Mutation trials on a nanobody against acylphosphatase

The target is acylphosphatase: MKAKYKITVKGSVQGVGYRYFCYRKAKEYSVKGYAKNNFNGNVDLVVEGEKGLLSDFINDLKIGPANAYVNSVSVEELEFNNEFLDFTIS

The starting nanobody, numbered sequentially and not by an antibody scheme, is: EVQLVESGGGLVQPGGSLRLSCAASGFTFSDYYMSWVRQAPGKGLEWIGRIYASGRTTYNPSLKSLVTISRDNSKNTLYLQMNSLRAEDTATYYCARDAFLSDYIDYWGQGTTVTVSS

Here is the predicted structure of the unmutated complex.
């Protein structure tokens, strides 16, 4: 089943390759959307994909790359609207 | 309604192998992680392992060499392969559904009994 989520990642997650980690995981699980640095130090994502594989994606985001410290991952379900063609970082 | 029905239990000799099956219905099987849990007579519940939507698995470290979990999403079926069975593996084996995005089990099967005895 297709799903869409807004994800907020808090912690020491900027400047440590976190958004590139998100990109690699998105390719692994066929996830579309984006990851971006927020001015408050968080990484914000909006993602679409298969609901089960999005679960895998989200659980891997809780770990992050070796130099990141992930304090929390918040997930909000959105209405799926097939908005994205690829996964981008900014 | 969510239903999980285990089968394939029975009597097996020490050193033997057994494959358990769990038929799932009432939900989109491919959306959920699934677990196997066992309970030996007079003991508490022991988590065996989990299979992710991707097919990736994680196992209780003490059981990792003895078990393999797999799933067939086209048949809505979860499997547990057990090898080199010992008397201490005698237990009721439960199929379980992990709650979405949680480390919590929200539905259980009735269980199937495995007896390892010579």
């Amino acid at each position: 089943m297709k799903a869409k989520y807004k994800i907020t990642v808090k912690g020491s997650v900027q400047g440590v390759g976190y958004r590139y980690f998100c990109y690699r995981k998105a390719k692994e699980y066929s996830v579309k959307g984006y990851a971006k640095n927020n001015f408050n130090g968080n990484v914000d994502l909006v993602v679409e994909g298969e609901k089960g594989l999005l679960s895998d994606f989200i659980n891997d985001l809780k770990i992050g790359p070796a130099n990141a410290y992930v304090n929390s991952v918040s997930v909000e379900e959105l209405e799926f609207n097939n908005e994205f063609l690829d996964f981008t970082i900014s | 309604e969510v239903q999980l029905v285990e089968s394939g239990g029975g009597l097996v000799q020490p050193g033997g192998s057994l494959r358990l099956s769990c038929a799932a219905s009432g939900f989109t099987f491919s959306d959920y992680y699934m677990s196997w849990v066992r309970q030996a007579p007079g003991k508490g519940l022991e988590w065996i392992g989990r299979i992710y939507a991707s097919g990736r698995t994680t196992y209780n470290p003490s059981l990792k060499s003895l078990v393999t979990i797999s799933r067939d999403n086209s048949k809505n079926t979860l499997y547990l392969q057990m090898n080199s069975l010992r008397a201490e593996d005698t237990a009721t084996y439960y199929c379980a559904r992990d709650a979405f995005l949680s480390d919590y089990i929200d539905y259980w099967g009735q269980g199937t009994t495995v007896t390892v005895s010579s």

All structures and binding effects described here are computed predictions, and none has been measured.

Consider first Y33F, which is predicted to worsen binding greatly. In the starting design, Tyr33 in CDR1 lies against Ser55 and Asp56 on a target helix, hydrogen bonds to their backbone, and also bonds to the target's Asp56 and Asn59. Phenylalanine keeps the ring but lacks the hydroxyl, and the variant cannot be placed reliably on the target. A ring alone is probably not enough for this polar patch. The starting design remains the incumbent.

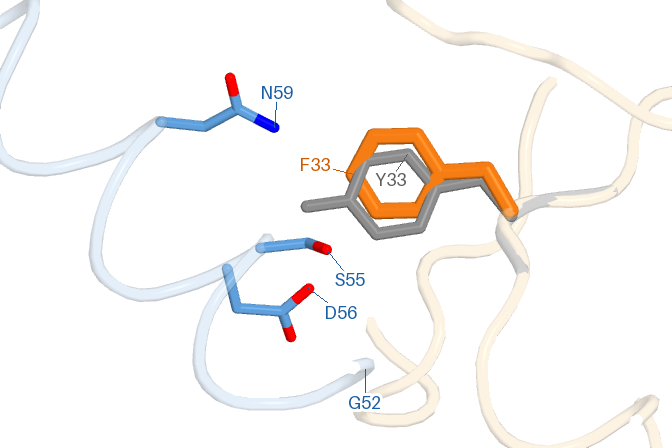
Y33F is laid onto the earlier design's pose, with the old side chain in gray, the new one in orange, and target Gly52, Ser55, Asp56 and Asn59 in blue. In every panel, a dashed line is a polar contact in that particular model; the text counts only contacts that most of the models share.

Relative to the incumbent, S30Y makes the predicted interaction neither stronger nor weaker. Ser30 in CDR1 only grazes target Gly52, whereas tyrosine reaches the backbone of target Met1 with a hydrogen bond. The neighboring binder residue Asp31 gains a bond to the backbone of target Gly52 but also comes near the like-charged target Glu50. These effects may cancel, and the mutation is not kept.

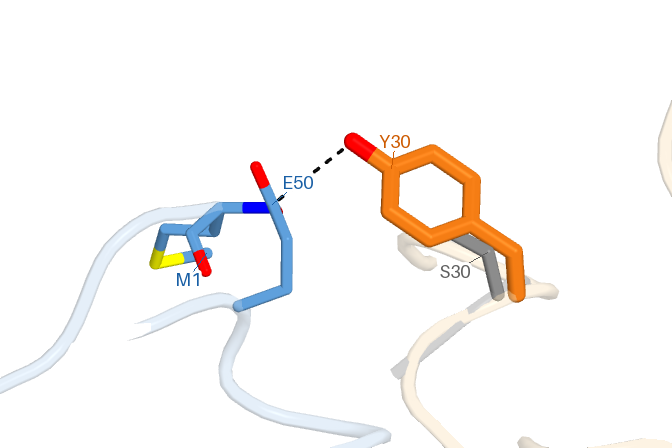
S30Y is shown with target Met1 and Glu50.

The next trial is Y52F+F100R+L101I, and the computed verdict is strongly detrimental. In the incumbent, Tyr52 in CDR2 rests on target Asp56, while in CDR3 Phe100 meets target Tyr5 and Lys51 and Leu101 meets target Ser55 and Ile58. The variant has no dependable binding mode. Trading a ring for a charged side chain and reshaping the adjacent leucine could spoil the nonpolar fit of CDR3, but the trial cannot assign the loss to any one mutation. None is carried forward.

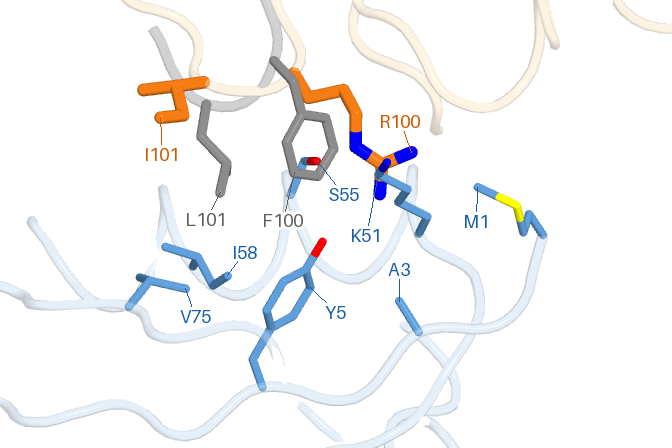
F100R and L101I are laid onto the earlier design's pose, with target residues including Tyr5, Lys51, Ser55 and Ile58.

Consider S30K, which is expected to leave binding about the same. Where the binder's serine brushes target Gly52, lysine brushes Met1 and Glu50 as well, without forming a salt bridge. Binder Asp31 again gains a backbone bond to target Gly52 and approaches Glu50, and this time it loses its packing against target Lys51. Position 30 appears to be a tolerant site at the rim of the interface, and it stays serine.

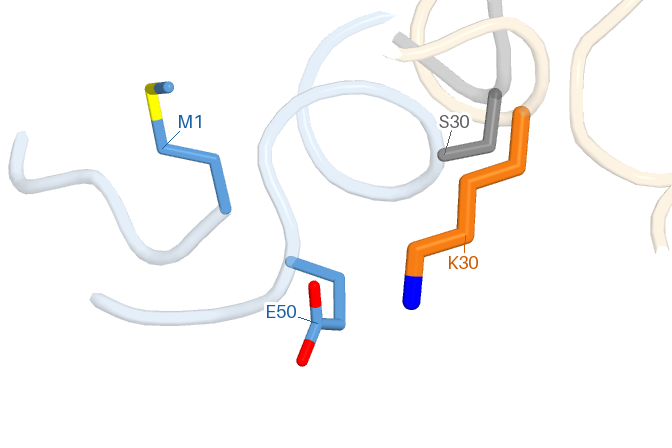
S30K is shown with target Met1 and Glu50.

Relative to the incumbent, A53Y makes the modelled interaction much weaker. Ala53 in CDR2 sits against target Gly52, where the absence of a side chain lets the binder come close to the helix. With tyrosine, no convincing complex emerges. The likely reason is that a space suited to a methyl group cannot take an aromatic ring. Alanine is retained.

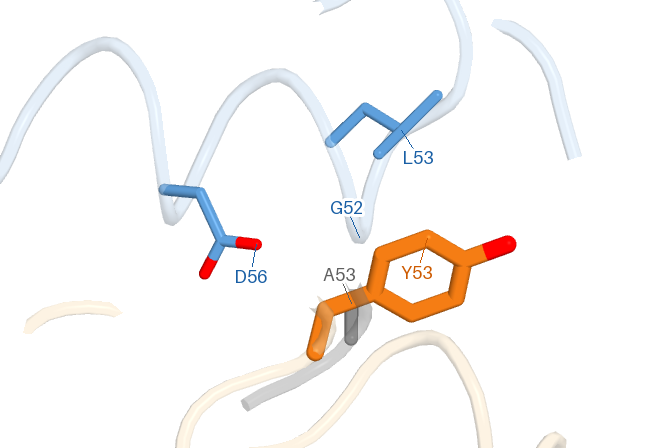
A53Y is shown with target Gly52, Leu53 and Asp56.

For Y33W+S54A+T58Y, the predicted verdict is strongly beneficial, and this variant becomes the incumbent. Binder Trp33 hydrogen bonds to target Ser55 and Asp56 and lies against Ser55 and Asn59, giving up the tyrosine's bonds to the target backbone and Asn59. Its indole offers a broader ring while still carrying a hydrogen bond donor. In CDR2, Ala54 loses the serine's side-chain bond to target Asp56, keeps the backbone bond, and gains contact with target Tyr29. Binder position 58, also in CDR2, makes no lasting contact as threonine or tyrosine.

Elsewhere in the same variant, the backbone of binder Ala53 gains a bond to target Asp56, binder Phe100 picks up target Ser55, and binder Tyr52 loses its packing against Asp56. The loops seem to settle more favorably around the helix, although the credit belongs to the mutations as a set.

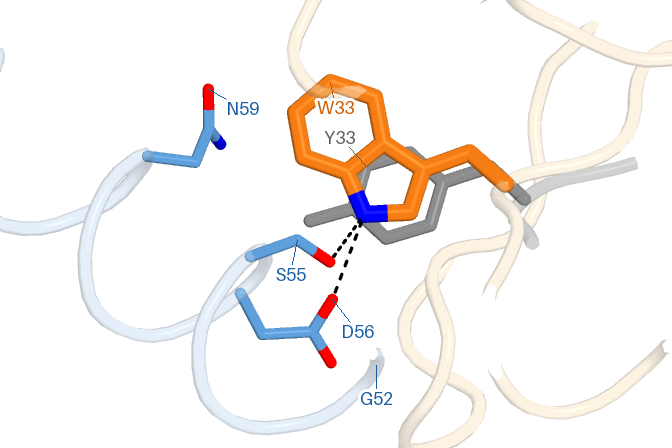
Y33W is shown with target Gly52, Ser55, Asp56 and Asn59.

Consider L101T, which is predicted to weaken binding sharply. In the new incumbent, Leu101 nestles against target Ser55, Ile58 and Val75, a largely nonpolar surface. The threonine variant has no trustworthy placement on the target. A shorter, more polar side chain probably cannot cover that surface, and leucine stays.

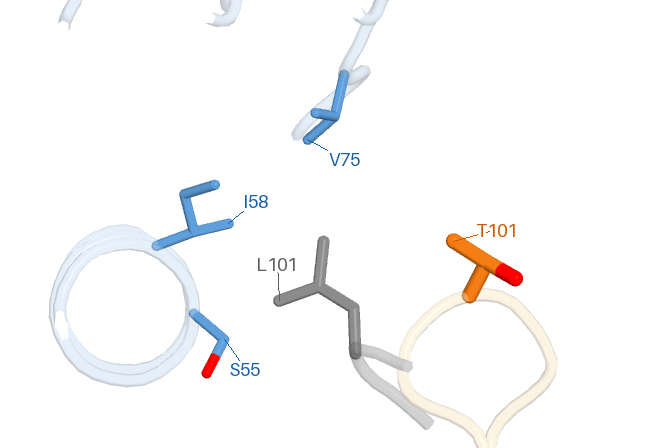
L101T is laid onto the earlier design's pose beside target Ser55, Ile58 and Val75.

Relative to the incumbent, L101Y makes the computed interaction far weaker. Tyrosine still contacts target Ser55 and Val75 but loses Ile58, and binder Trp33 loses its hydrogen bond to Ser55. With both a smaller and a larger replacement faring poorly, the site appears to need leucine's shape and nonpolar character. The incumbent is unchanged.

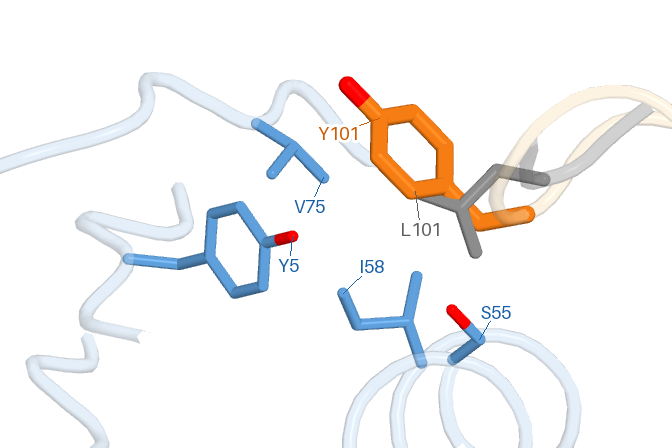
L101Y is shown with target Tyr5, Ser55, Ile58 and Val75.

On Y52H, the modelled verdict is strongly detrimental. Binder Tyr52 now only skims target Asp56 and Asn59, yet histidine leaves the position of the whole binder uncertain. Such light contacts do not explain so large a loss. Tyrosine may help support CDR2 or the surrounding binder side chains, and it is kept.

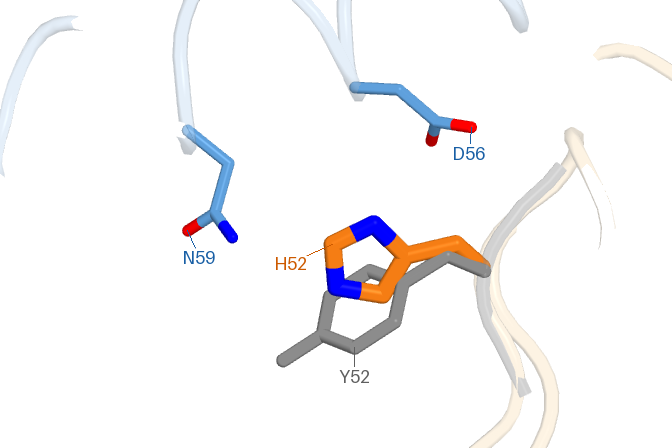
Y52H is laid onto the earlier design's pose beside target Asp56 and Asn59.

Consider Y58D, which is expected to improve binding. Neither tyrosine nor aspartate at this CDR2 position holds a steady contact with the target, so the contacts offer no explanation. An effect on loop shape or longer-range electrostatics is possible. Asp58 joins Trp33 and Ala54 in the new incumbent.

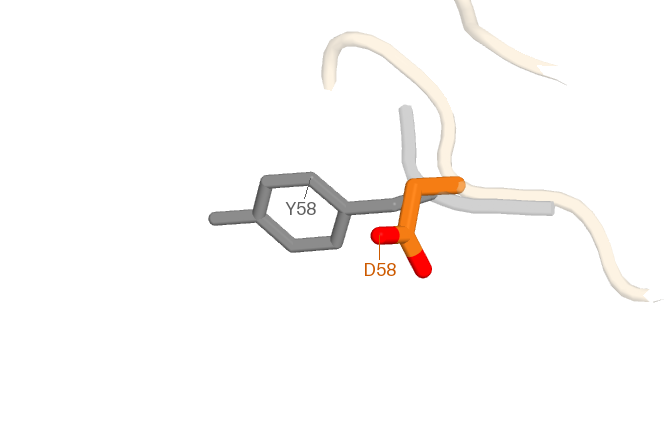
Y58D is shown, with no target residue close enough to be drawn.

Relative to the incumbent, Y104E leaves the predicted interaction about as strong as before. This CDR3 position has no persistent contact with the target in either form, which may be why it accepts a change from aromatic to acidic. The mutation is not adopted.

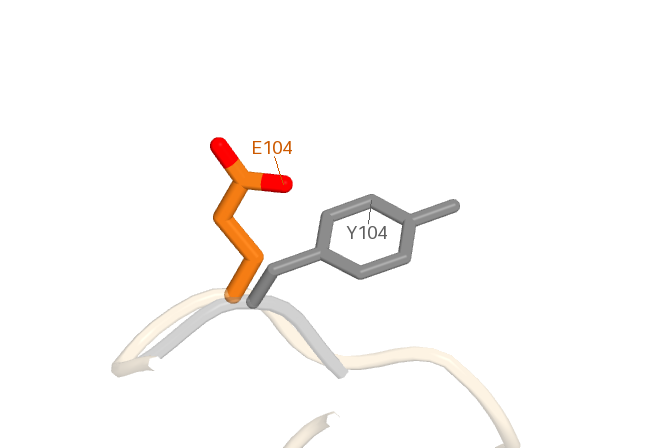
Y104E is shown, with no target residue near enough to appear.

For A99K+Y104E+I105L, the computed verdict is inconsequential. None of these CDR3 positions engages the target steadily, before or after. The result suggests that this part of the loop is more permissive than Leu101, though offsetting effects among the mutations cannot be excluded. The incumbent stands.

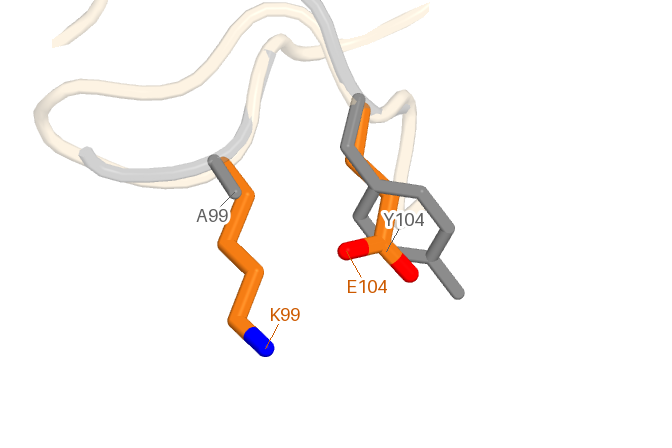
A99K and Y104E are shown, with no target residue close enough to be drawn.

Consider W33R, which is predicted to worsen binding by a wide margin. The tryptophan's hydrogen bonds to target Ser55 and Asp56 disappear along with its packing, and arginine makes only a glancing contact with target Asn59. Binder Asp31 also loses its bond to the backbone of target Met1, while binder Tyr52 regains contact with Asp56. Arginine has donors but no aromatic ring, and the phenylalanine tried earlier has a ring but no donor, so position 33 seems to need both. Trp33 is retained.

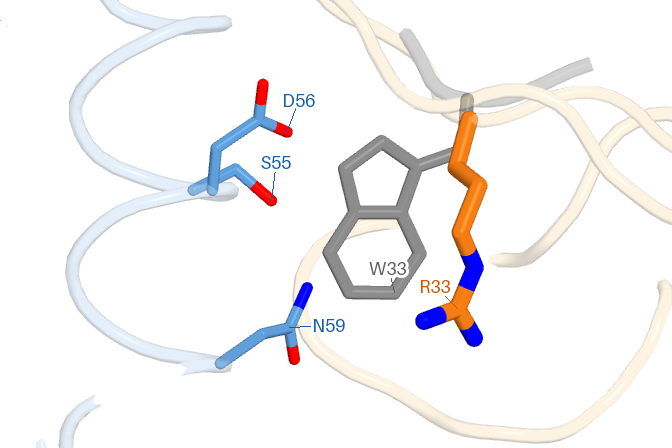
W33R is shown with target Ser55, Asp56 and Asn59.

Relative to the incumbent, D31S makes the modelled interaction weaker. Asp31 in CDR1 hydrogen bonds to the backbone of target Met1 and lies against target Lys51. Serine preserves the Lys51 contact but not the bond, perhaps because it is too short to reach. Losing a negative charge near the lysine may also matter. Aspartate stays.

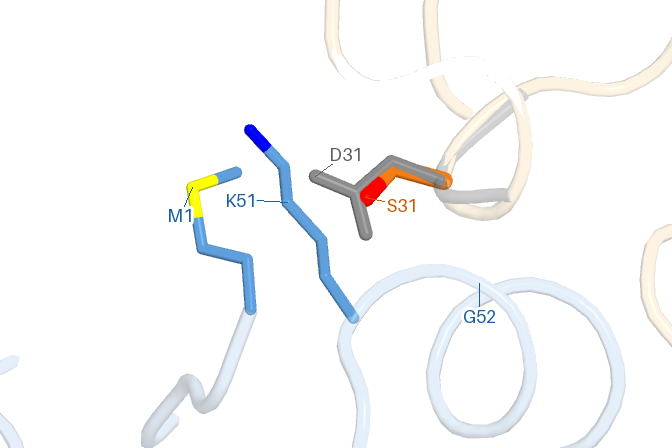
D31S is shown with target Met1, Lys51 and Gly52.

On D98N, the predicted verdict is beneficial, and the variant becomes the incumbent. The mutation replaces a charged group in CDR3 with a neutral amide of similar size. Neither residue is in steady contact with the target, so the cause is unclear and may lie within the loop. A simple preference in net charge is unlikely, since Y58D adds a negative charge, D98N removes one, and both are favored.

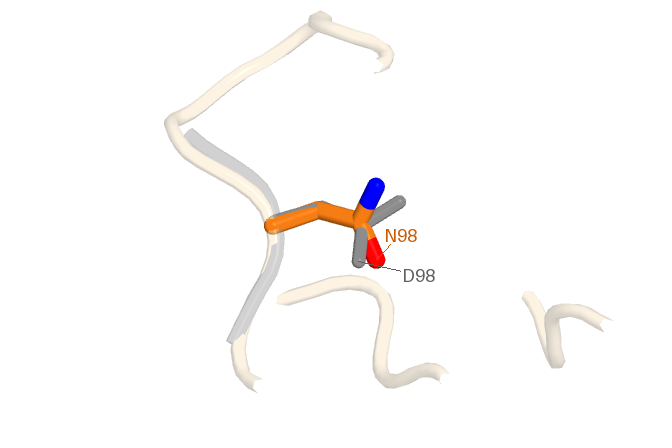
D98N is shown, with no target residue near enough to appear.

Consider S30Q+D31Y+F100N, which is expected to weaken binding severely. In the incumbent, Ser30 grazes target Gly52, Asp31 engages target Met1 and Lys51, and Phe100 lies across target Tyr5, Lys51 and Ser55. The variant yields no reliable bound arrangement. The earlier tolerance at binder position 30 makes the loss of the aspartate or the phenyl ring the likelier cause, but the trial does not separate them. All three mutations are dropped.

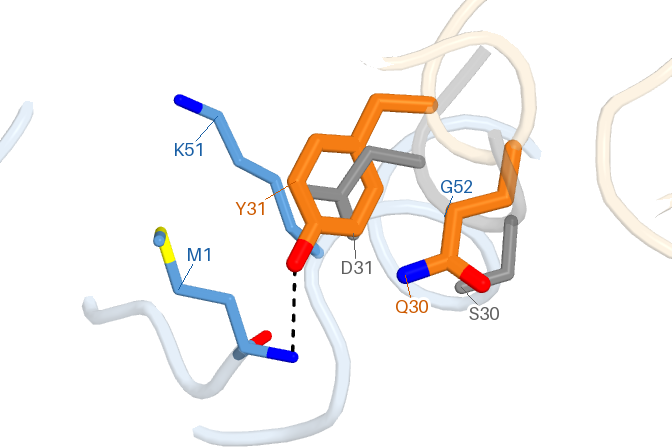
D31Y and S30Q are shown with target Met1, Lys51 and Gly52.

The best design overall carries Y33W+S54A+T58D+D98N relative to the start. It is predicted to bind far better than the starting nanobody, and its interface is modelled with confidence. Its sequence is: EVQLVESGGGLVQPGGSLRLSCAASGFTFSDYWMSWVRQAPGKGLEWIGRIYAAGRTDYNPSLKSLVTISRDNSKNTLYLQMNSLRAEDTATYYCARNAFLSDYIDYWGQGTTVTVSS

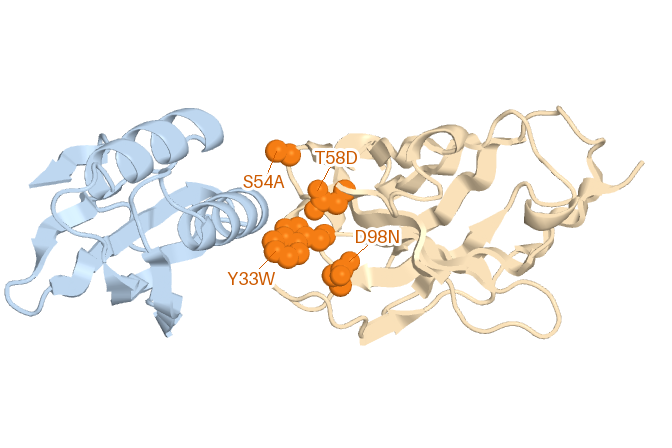
The whole final complex is shown with the target in pale blue, the binder in pale orange, and the side chains that differ from the start as orange spheres.

The predictions favor a binder that gathers all three CDRs around the target helix running from Lys51 to Asp60. In CDR1, position 33 wants an aromatic side chain that can donate a hydrogen bond, with tryptophan facing target Ser55, Asp56 and Asn59 in the best design, and position 31 favors an aspartate that reaches the backbone of target Met1. In CDR2, small residues at 53 and 54 let the binder's backbone bond to target Asp56, while Arg56, which no trial varies, forms a salt bridge with target Asp60. CDR3 supplies nonpolar packing, with Phe100 spanning the helix and the target's strand residue Tyr5, and Leu101 fitting against target Ser55 and Ile58.

Away from the main contacts, the predictions favor Asp58 and Asn98 in the binder and tolerate the changes tried at 30, 99, 104 and 105. They argue against removing either the ring or the donor at 33, adding bulk at 53, shortening Asp31 to serine, or replacing Leu101 with a more polar residue of a different size. Tyr52 is best kept despite its light contact, and so is Phe100, although its polar replacements are tested only alongside other mutations.